# Side-chain swaps in a minibinder against a Colletotrichum xylosidase arabinofuranosidase

The target is a xylosidase arabinofuranosidase from Colletotrichum.

Target sequence: MRLTASRANLTTDLNFNTSTEGVTALFRRQEHTYFNFSVDLQLGFGKSSGDEMGISHFGTPDQHADLGIVHLEDVYESAGKLKPYLRVRARSVNVFTAPEPTTTPVPEGWLGDPIRLRISPRNESHYEFFASSVGQNGKEEAIGLYSTALLSGDGAGTGGVLGIYATTNGGIYPFDGYVSRWRYQPVAQQVGYNSTIFVPT

Starting binder: AIIIIDGSDDFDDLYLELEKDEEPIKTITKDGIERDVYKGTLKDEDGNIIYKAEVEAYIEYGIYFETLKLLPN

The predicted pose of the binder on its target:
């Protein structure tokens, strides 16, 4: 799948009219309490500082958690070279449900291969972000943990939507990014407290 | 636009392009929001139709959405 990045992002506050400027994202509904959602991102899309692609667990513009690969100037080198970073960002109506904001370099050993970004529930109260290198049979790195309550108390009602986005974060030069191996795997549905129906394999 | 695909399971490296008809076939209301309904197709790079689709277009939260219902070919 190819995405052409929008100037507007899911995190908002860039003074765009998102109904006219557009927001580049593709989602599906979360249909199960327990699931796996993943995509593979092809690196090399970043041309300007702030160019980002990632996965999002989205309820509303004020209630979402995102794991992205954002291109930023290397903070540890004097050359001002763009490098990819794994970044967790979120919007929450309750600050206590927001994940810890993080920005960490994509490991050098991952730069030759697609990066797998994944969302899965850790338990009944939290979702977790993971990242790994596809080509290295690499160990997954747990990147962030966010409360299921982040997605509650709005019209989303069903746990929101899961998907991908591409944005320049306000930059005027669009880019194209490539995503493969979109997978949604239902695992189980909680139908009452202490009552869970597992999805047949 | 934010695109929502109902019932999407697995996609590999397949390129898919949405083509929506210029005129809606009807207008419906869901949860107090007016949606224009279009016929559409999802095509590969060679222009082959992979899916037919029903597209519901609407504005919510100040954002333009398109919800796709994939139909058998």
């Amino acid at each position: 799948m190819r995405l052409t990045a929008s100037r507007a992002n899911l995190t908002t506050d860039l003074n765009f009219n998102t109904s006219t400027e557009g927001v580049t994202a593709l989602f599906r509904r979360q249909e199960h309490t327990y699931f796996n959602f993943s995509v593979d991102l092809q690196l090399g899309f970043g041309k300007s500082s702030g160019d980002e692609m990632g996965i999002s667990h989205f309820g509303t513009p004020d209630q979402h958690a995102d794991l992205g690969i954002v291109h930023l100037e290397d903070v540890y080198e004097s050359a001002g070279k763009l490098k990819p970073y794994l970044r967790v960002r979120a919007r929450s109506v309750n600050v206590f449900t927001a994940p810890e904001p993080t920005t960490t370099p994509v490991p050098e050993g991952w730069l030759g291969d697609p990066i797998r970004l994944r969302i899965s529930p850790r338990n009944e109260s939290h979702y977790e972000f993971f990242a790994s290198s596809v080509g290295q049979n690499g160990k997954e790195e747990a990147i962030g943990l966010y409360s299921t309550a982040l997605l509650s108390g709005d019209g989303a009602g069903t746990g929101g939507v899961l998907g991908i986005y591409a944005t320049t974060n306000g930059g005027i030069y669009p880019f194209d990014g490539y995503v493969s191996r979109w997978r949604y795997q239902p695992v189980a549905q909680q139908v009452g407290y202490n009552s869970t129906i597992f999805v047949p394999t | 636009a934010i695109i929502i695909i109902d019932g999407s399971d697995d996609f590999d490296d397949l390129y898919l392009e949405l083509e929506k008809d210029e005129e809606p076939i009807k207008t419906i209301t869901k949860d107090g929001i007016e949606r224009d309904v279009y016929k559409g197709t999802l095509k590969d790079e060679d222009g082959n139709i992979i899916y037919k689709a029903e597209v519901e277009a609407y504005i919510e939260y100040g954002i333009y959405f398109e919800t796709l219902k994939l139909l058998p070919n």

All structures and outcomes described here are model predictions, and none comes from an experiment.

## The binder loops facing target R183 and T18

The first mutant combines D9N, D10N and T67I. Binder D9 and D10 form salt bridges with target R28 and R183, respectively, while T67 has no stable contact. Predicted binding is unchanged, and the starting design remains the parent for further swaps. N9 hydrogen-bonds to R28 and N10 still rests against R183, so these negative charges appear dispensable.

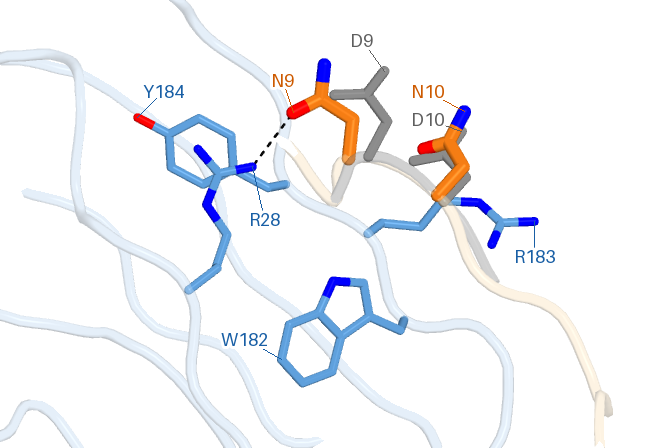
D9N and D10N near target R28 and W182–Y184, with old side chains gray, new ones orange and target residues blue. Dashes in these pictures mark polar contacts in a single prediction; the text counts only contacts that most of the models share.

The next mutant pairs I59M with G62V. Binder I59 grazes target S19, and the G62 backbone hydrogen-bonds to target T18 and S19. The pair is predicted to weaken binding and is dropped. The model cannot place this binder reliably. Branched valine may resist a loop shape that glycine adopts easily, although M59 could also contribute.

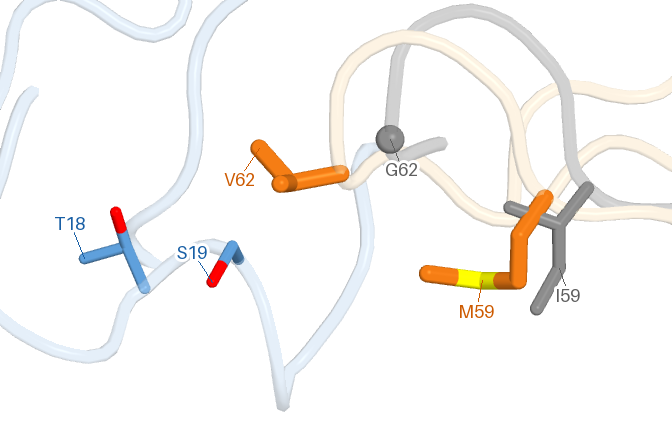
G62V and I59M beside target T18 and S19.

F11I replaces a binder ring that lies against target M1 and W182, at a position whose backbone bonds to target R181, W182 and R183. The swap is predicted to be harmless but brings no gain, and the parent stays. Isoleucine keeps all of this except the R183 bond, suggesting that a nonaromatic hydrophobic group can serve here.

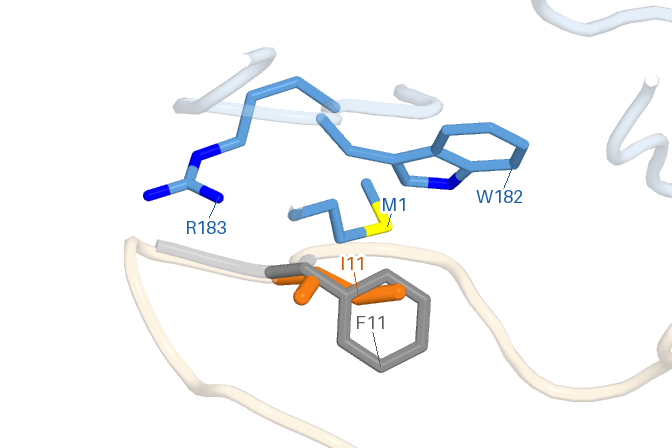
F11I with target M1, W182 and R183.

## The first strand and neighboring loops

I4N and D9S alter the binder isoleucine that covers target F27 and the aspartate that bonds to target R28 and the Y184 backbone. The mutant scores far below the parent and is discarded. No dependable complex emerges. Since position 9 has already tolerated losing its charge, a polar amide against F27 is the likelier cause, though neither swap is isolated.

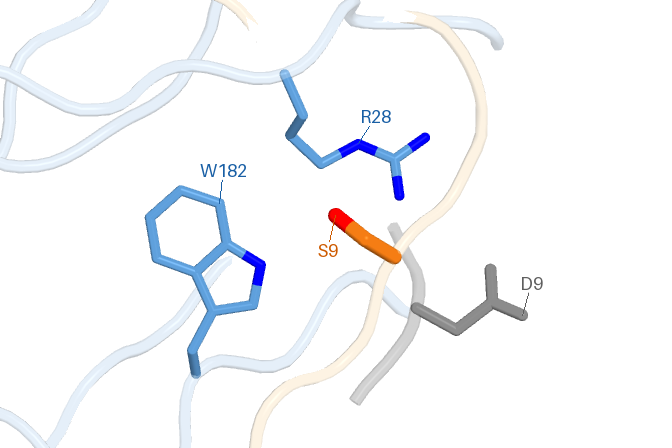
D9S near target R28 and W182.

A1S and D9N change binder A1, whose backbone pairs with target V23, and again the partner of target R28. This mutant is predicted to bind more tightly and becomes the parent. S1 keeps the pairing, while N9 exchanges the aspartate's contacts for a hydrogen bond involving the backbone, with target W182. These contacts do not clearly explain the gain or assign it to either swap.

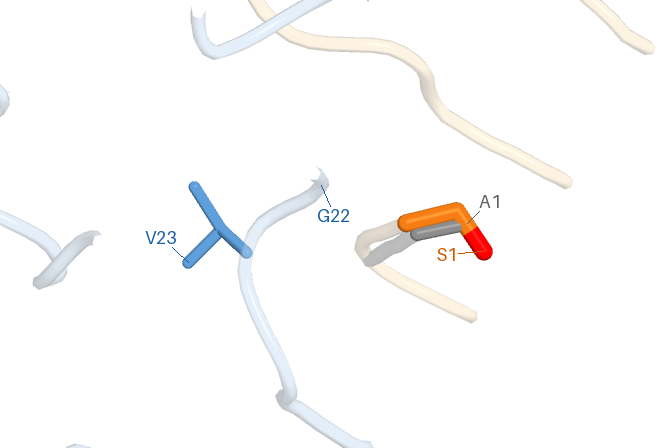
A1S beside target G22 and V23.

G62P and I63V affect binder G62, bonded through its backbone to target T18, and I63, which nestles against target T12 and V23. Together they are predicted to be harmful, so the parent stands. P62 keeps the T18 bond and meets T12, but V63 only brushes T12 and target P61. Binder Y61 also loses its hold on target T60 and P61. A stiffer loop and a shorter side chain may both loosen this patch.

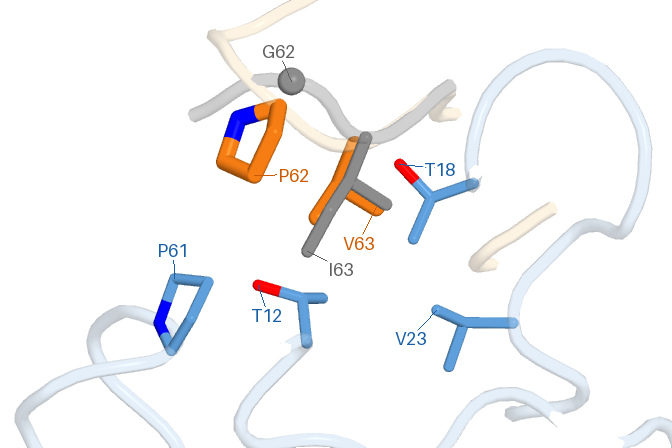
I63V and G62P among target T12, T18, V23 and P61.

D12R reverses the charge of a binder residue that forms a salt bridge with target R183. It is predicted to weaken binding sharply and is set aside. The binder's placement becomes uncertain, probably because attraction to R183 turns into repulsion in an arginine-rich area.

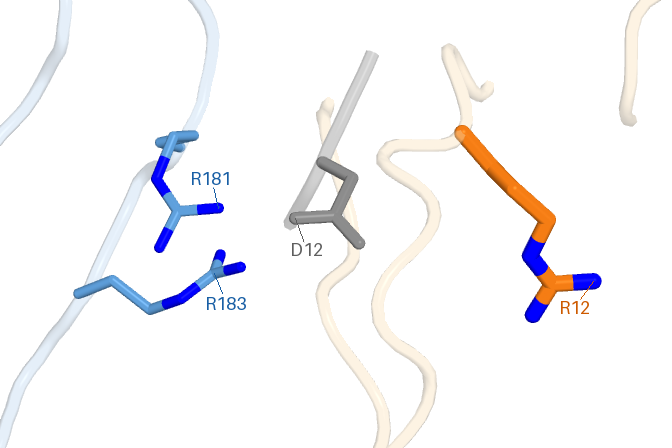
D12R, overlaid on the parent's pose, with target R181 and R183.

I4H and Y61H put histidine in place of binder I4, which lies on target F27, and binder Y61, which lies on target T60 and P61. The mutant is predicted to bind far more weakly and is not kept. It has no well-defined position on the target. Both swaps make a packing residue more polar, and the result fits a need for hydrophobicity at position 4 without excluding a role for position 61.

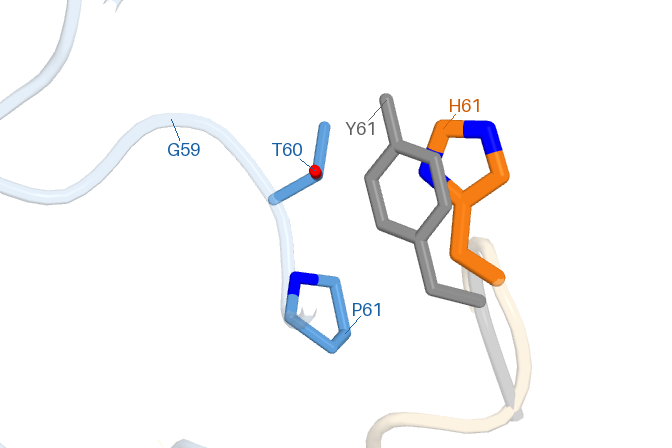
Y61H beside target G59, T60 and P61.

## The loop along target M1 and R183

L14D replaces a binder leucine that only skims target M1. The mutant scores level with the parent and is not adopted. The D14 backbone pairs with target M1 and R2, while binder D10 loses its bond to the target Y184 backbone, so gains and losses may cancel.

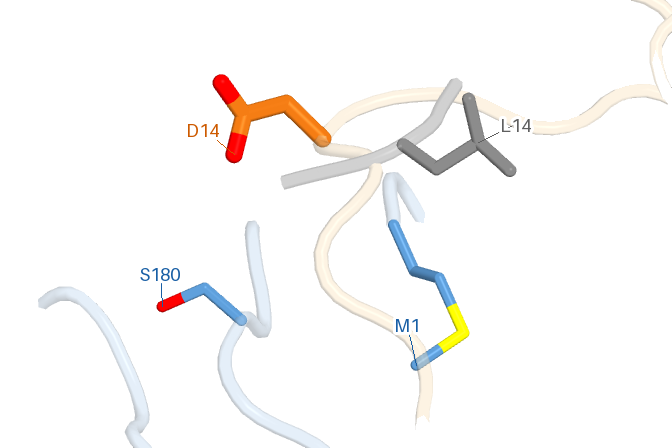
L14D near target M1 and S180.

D10E lengthens the binder acid that leans on target R183 and bonds to the Y184 backbone. Predicted binding holds steady, and the parent is retained. Glutamate trades the Y184 bond for a salt bridge with R183. As with asparagine earlier, the result suggests that this salt bridge matters little.

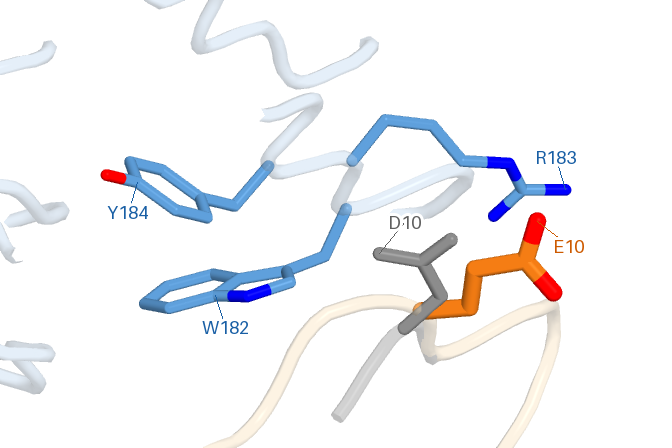
D10E with target W182, R183 and Y184.

## Strand pairing with target V23–F27

I3P and Y64L come next. Binder I3 lies against target L26 and pairs its backbone with A25 and F27, whereas binder Y64 makes no lasting contact. The combination is predicted to be very harmful and is dropped. No reliable binding arrangement is found. Proline lacks the backbone NH used in strand pairing, making it the main suspect, though L64 could disturb the binder's own fold.

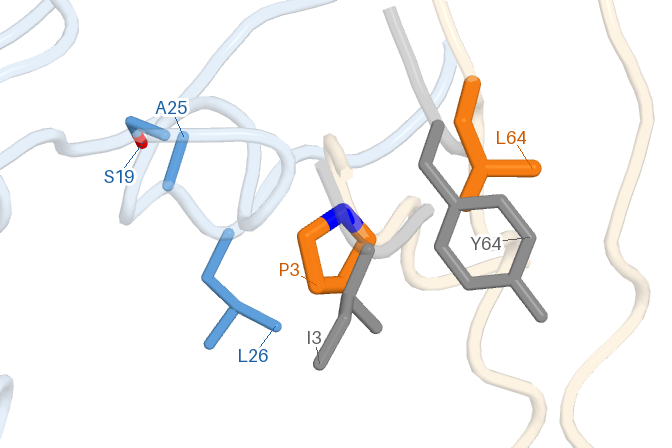
I3P and Y64L with target S19, A25 and L26.

S1Y enlarges the binder's first residue, which pairs with the target V23 backbone. The mutant scores below the parent, so serine stays. Y1 keeps that pairing and adds one with target A25, so the contacts do not account for the decline. The strand's tip may simply suit a small side chain.

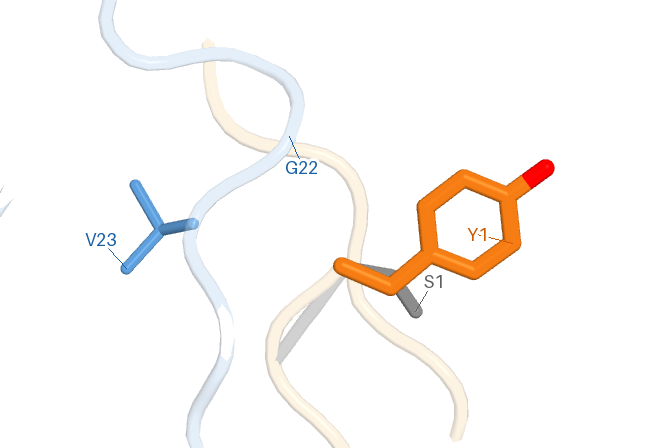
S1Y beside target G22 and V23.

## Binder positions 7–14 and 63

D10E, F11Y and L14D are combined. In the parent, D10 meets target R183 and Y184, F11 lies against target M1 and W182 with backbone bonds to R181–R183, and L14 grazes M1. The set is predicted to be neutral and is not carried forward. E10 stays against R183 and D14 pairs with M1. Y11 keeps the packing, but only its W182 backbone bond survives, and binder D6 nears the like-charged target E31. These shifts may offset one another.

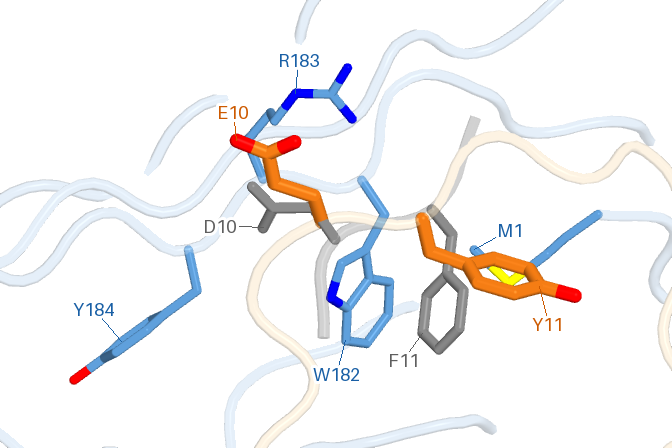
F11Y and D10E with target M1 and W182–Y184.

Another mutant joins S8L to D10E and L14D. Binder S8 makes only glancing contact with target R28 and E31, while D10 and L14 sit as just described. It is predicted to bind much more tightly and becomes the parent.

L8 settles against target W182 and makes backbone hydrogen bonds with R28 and W182. E10 remains on R183, and D14 pairs with M1 and R2 and rests on target Y178. Binder D12, D13 and L16 gain contacts with target R181 or M1, while F11 lets go of W182's side chain and its R183 bond, and binder Y15 loses its bond to R2. Because D10E and L14D are each neutral alone, leucine covering the tryptophan plausibly drives the rearrangement, but S8L is not tested by itself.

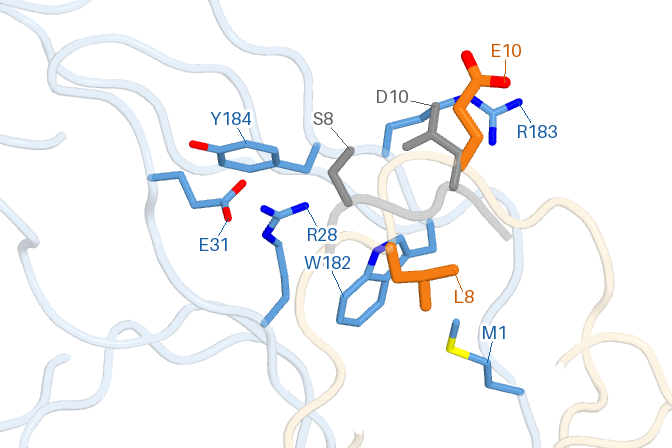
S8L and D10E among target M1, R28, E31 and W182–Y184.

G7K and I63Y replace binder G7, which skims target R28, and I63, which sits against target T12 and V23. The pair is predicted to weaken binding and is left behind. K7 gains a salt bridge with target E31, and Y63 contacts V23 and target P61 but not T12. Backbone bonds from binder I2 to V23 and from binder D12 to target R181 disappear. The larger ring or the loss of glycine's flexibility may strain the pairing.

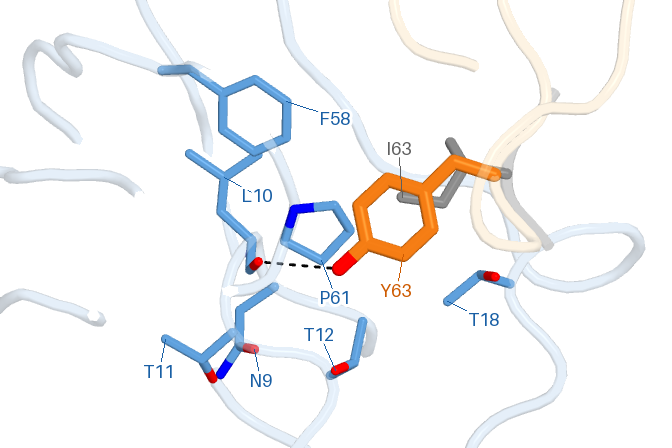
I63Y near target N9–T12, T18, F58 and P61.

F11Y, now alone, adds a hydroxyl to the binder ring that lies on target M1, at a position paired with the R181 and W182 backbone. The swap is predicted to strengthen binding and is kept. Y11 makes the same contacts, which leaves the gain unexplained. Its earlier appearance in a neutral mutant suggests that the benefit depends on the surrounding loop.

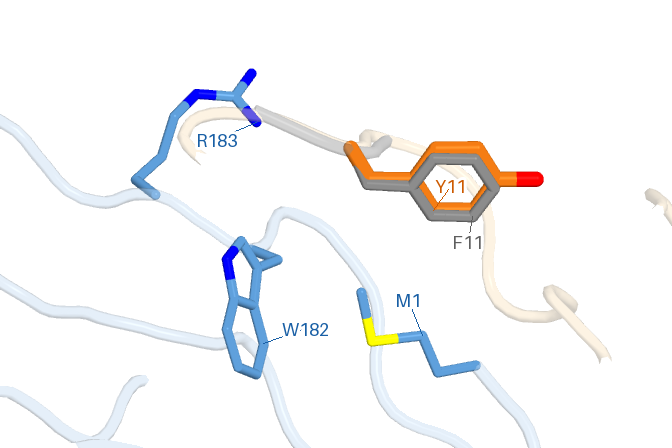
F11Y with target M1, W182 and R183.

## The interface as a whole

This last mutant is the best overall. It carries A1S, S8L, D9N, D10E, F11Y and L14D, has a confidently modelled interface, and is predicted to bind far more tightly than the starting design.

Final binder: SIIIIDGLNEYDDDYLELEKDEEPIKTITKDGIERDVYKGTLKDEDGNIIYKAEVEAYIEYGIYFETLKLLPN

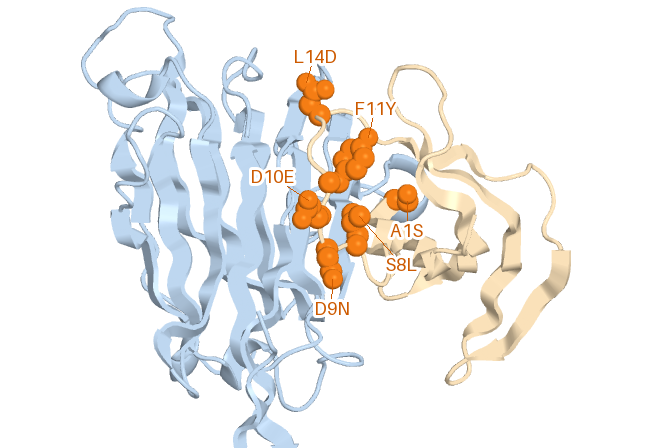
The final complex, with the target pale blue, the binder pale orange and side chains that differ from the start as orange spheres.

The predictions favor a binder whose first strand pairs with target V23–F27, with a small residue at position 1 and hydrophobic side chains at 2–5 covering V23, A25, L26 and F27. The following loop does best with leucine at 8 against target W182, tyrosine at 11 against M1, and aspartate at 12 facing R183. Binder positions 9 and 10 accept an acid or an amide, and aspartate at 14 accompanies backbone pairing with target M1 and R2. At the target's T12, T18 and P61 patch, the favored binder residues remain Y61, G62 and I63.

Single swaps argue against a positive charge at 12 and a bulky ring at 1. Combined swaps argue, less conclusively, against proline in the pairing strand, polar residues at 4, replacing G62, and shrinking or enlarging I63.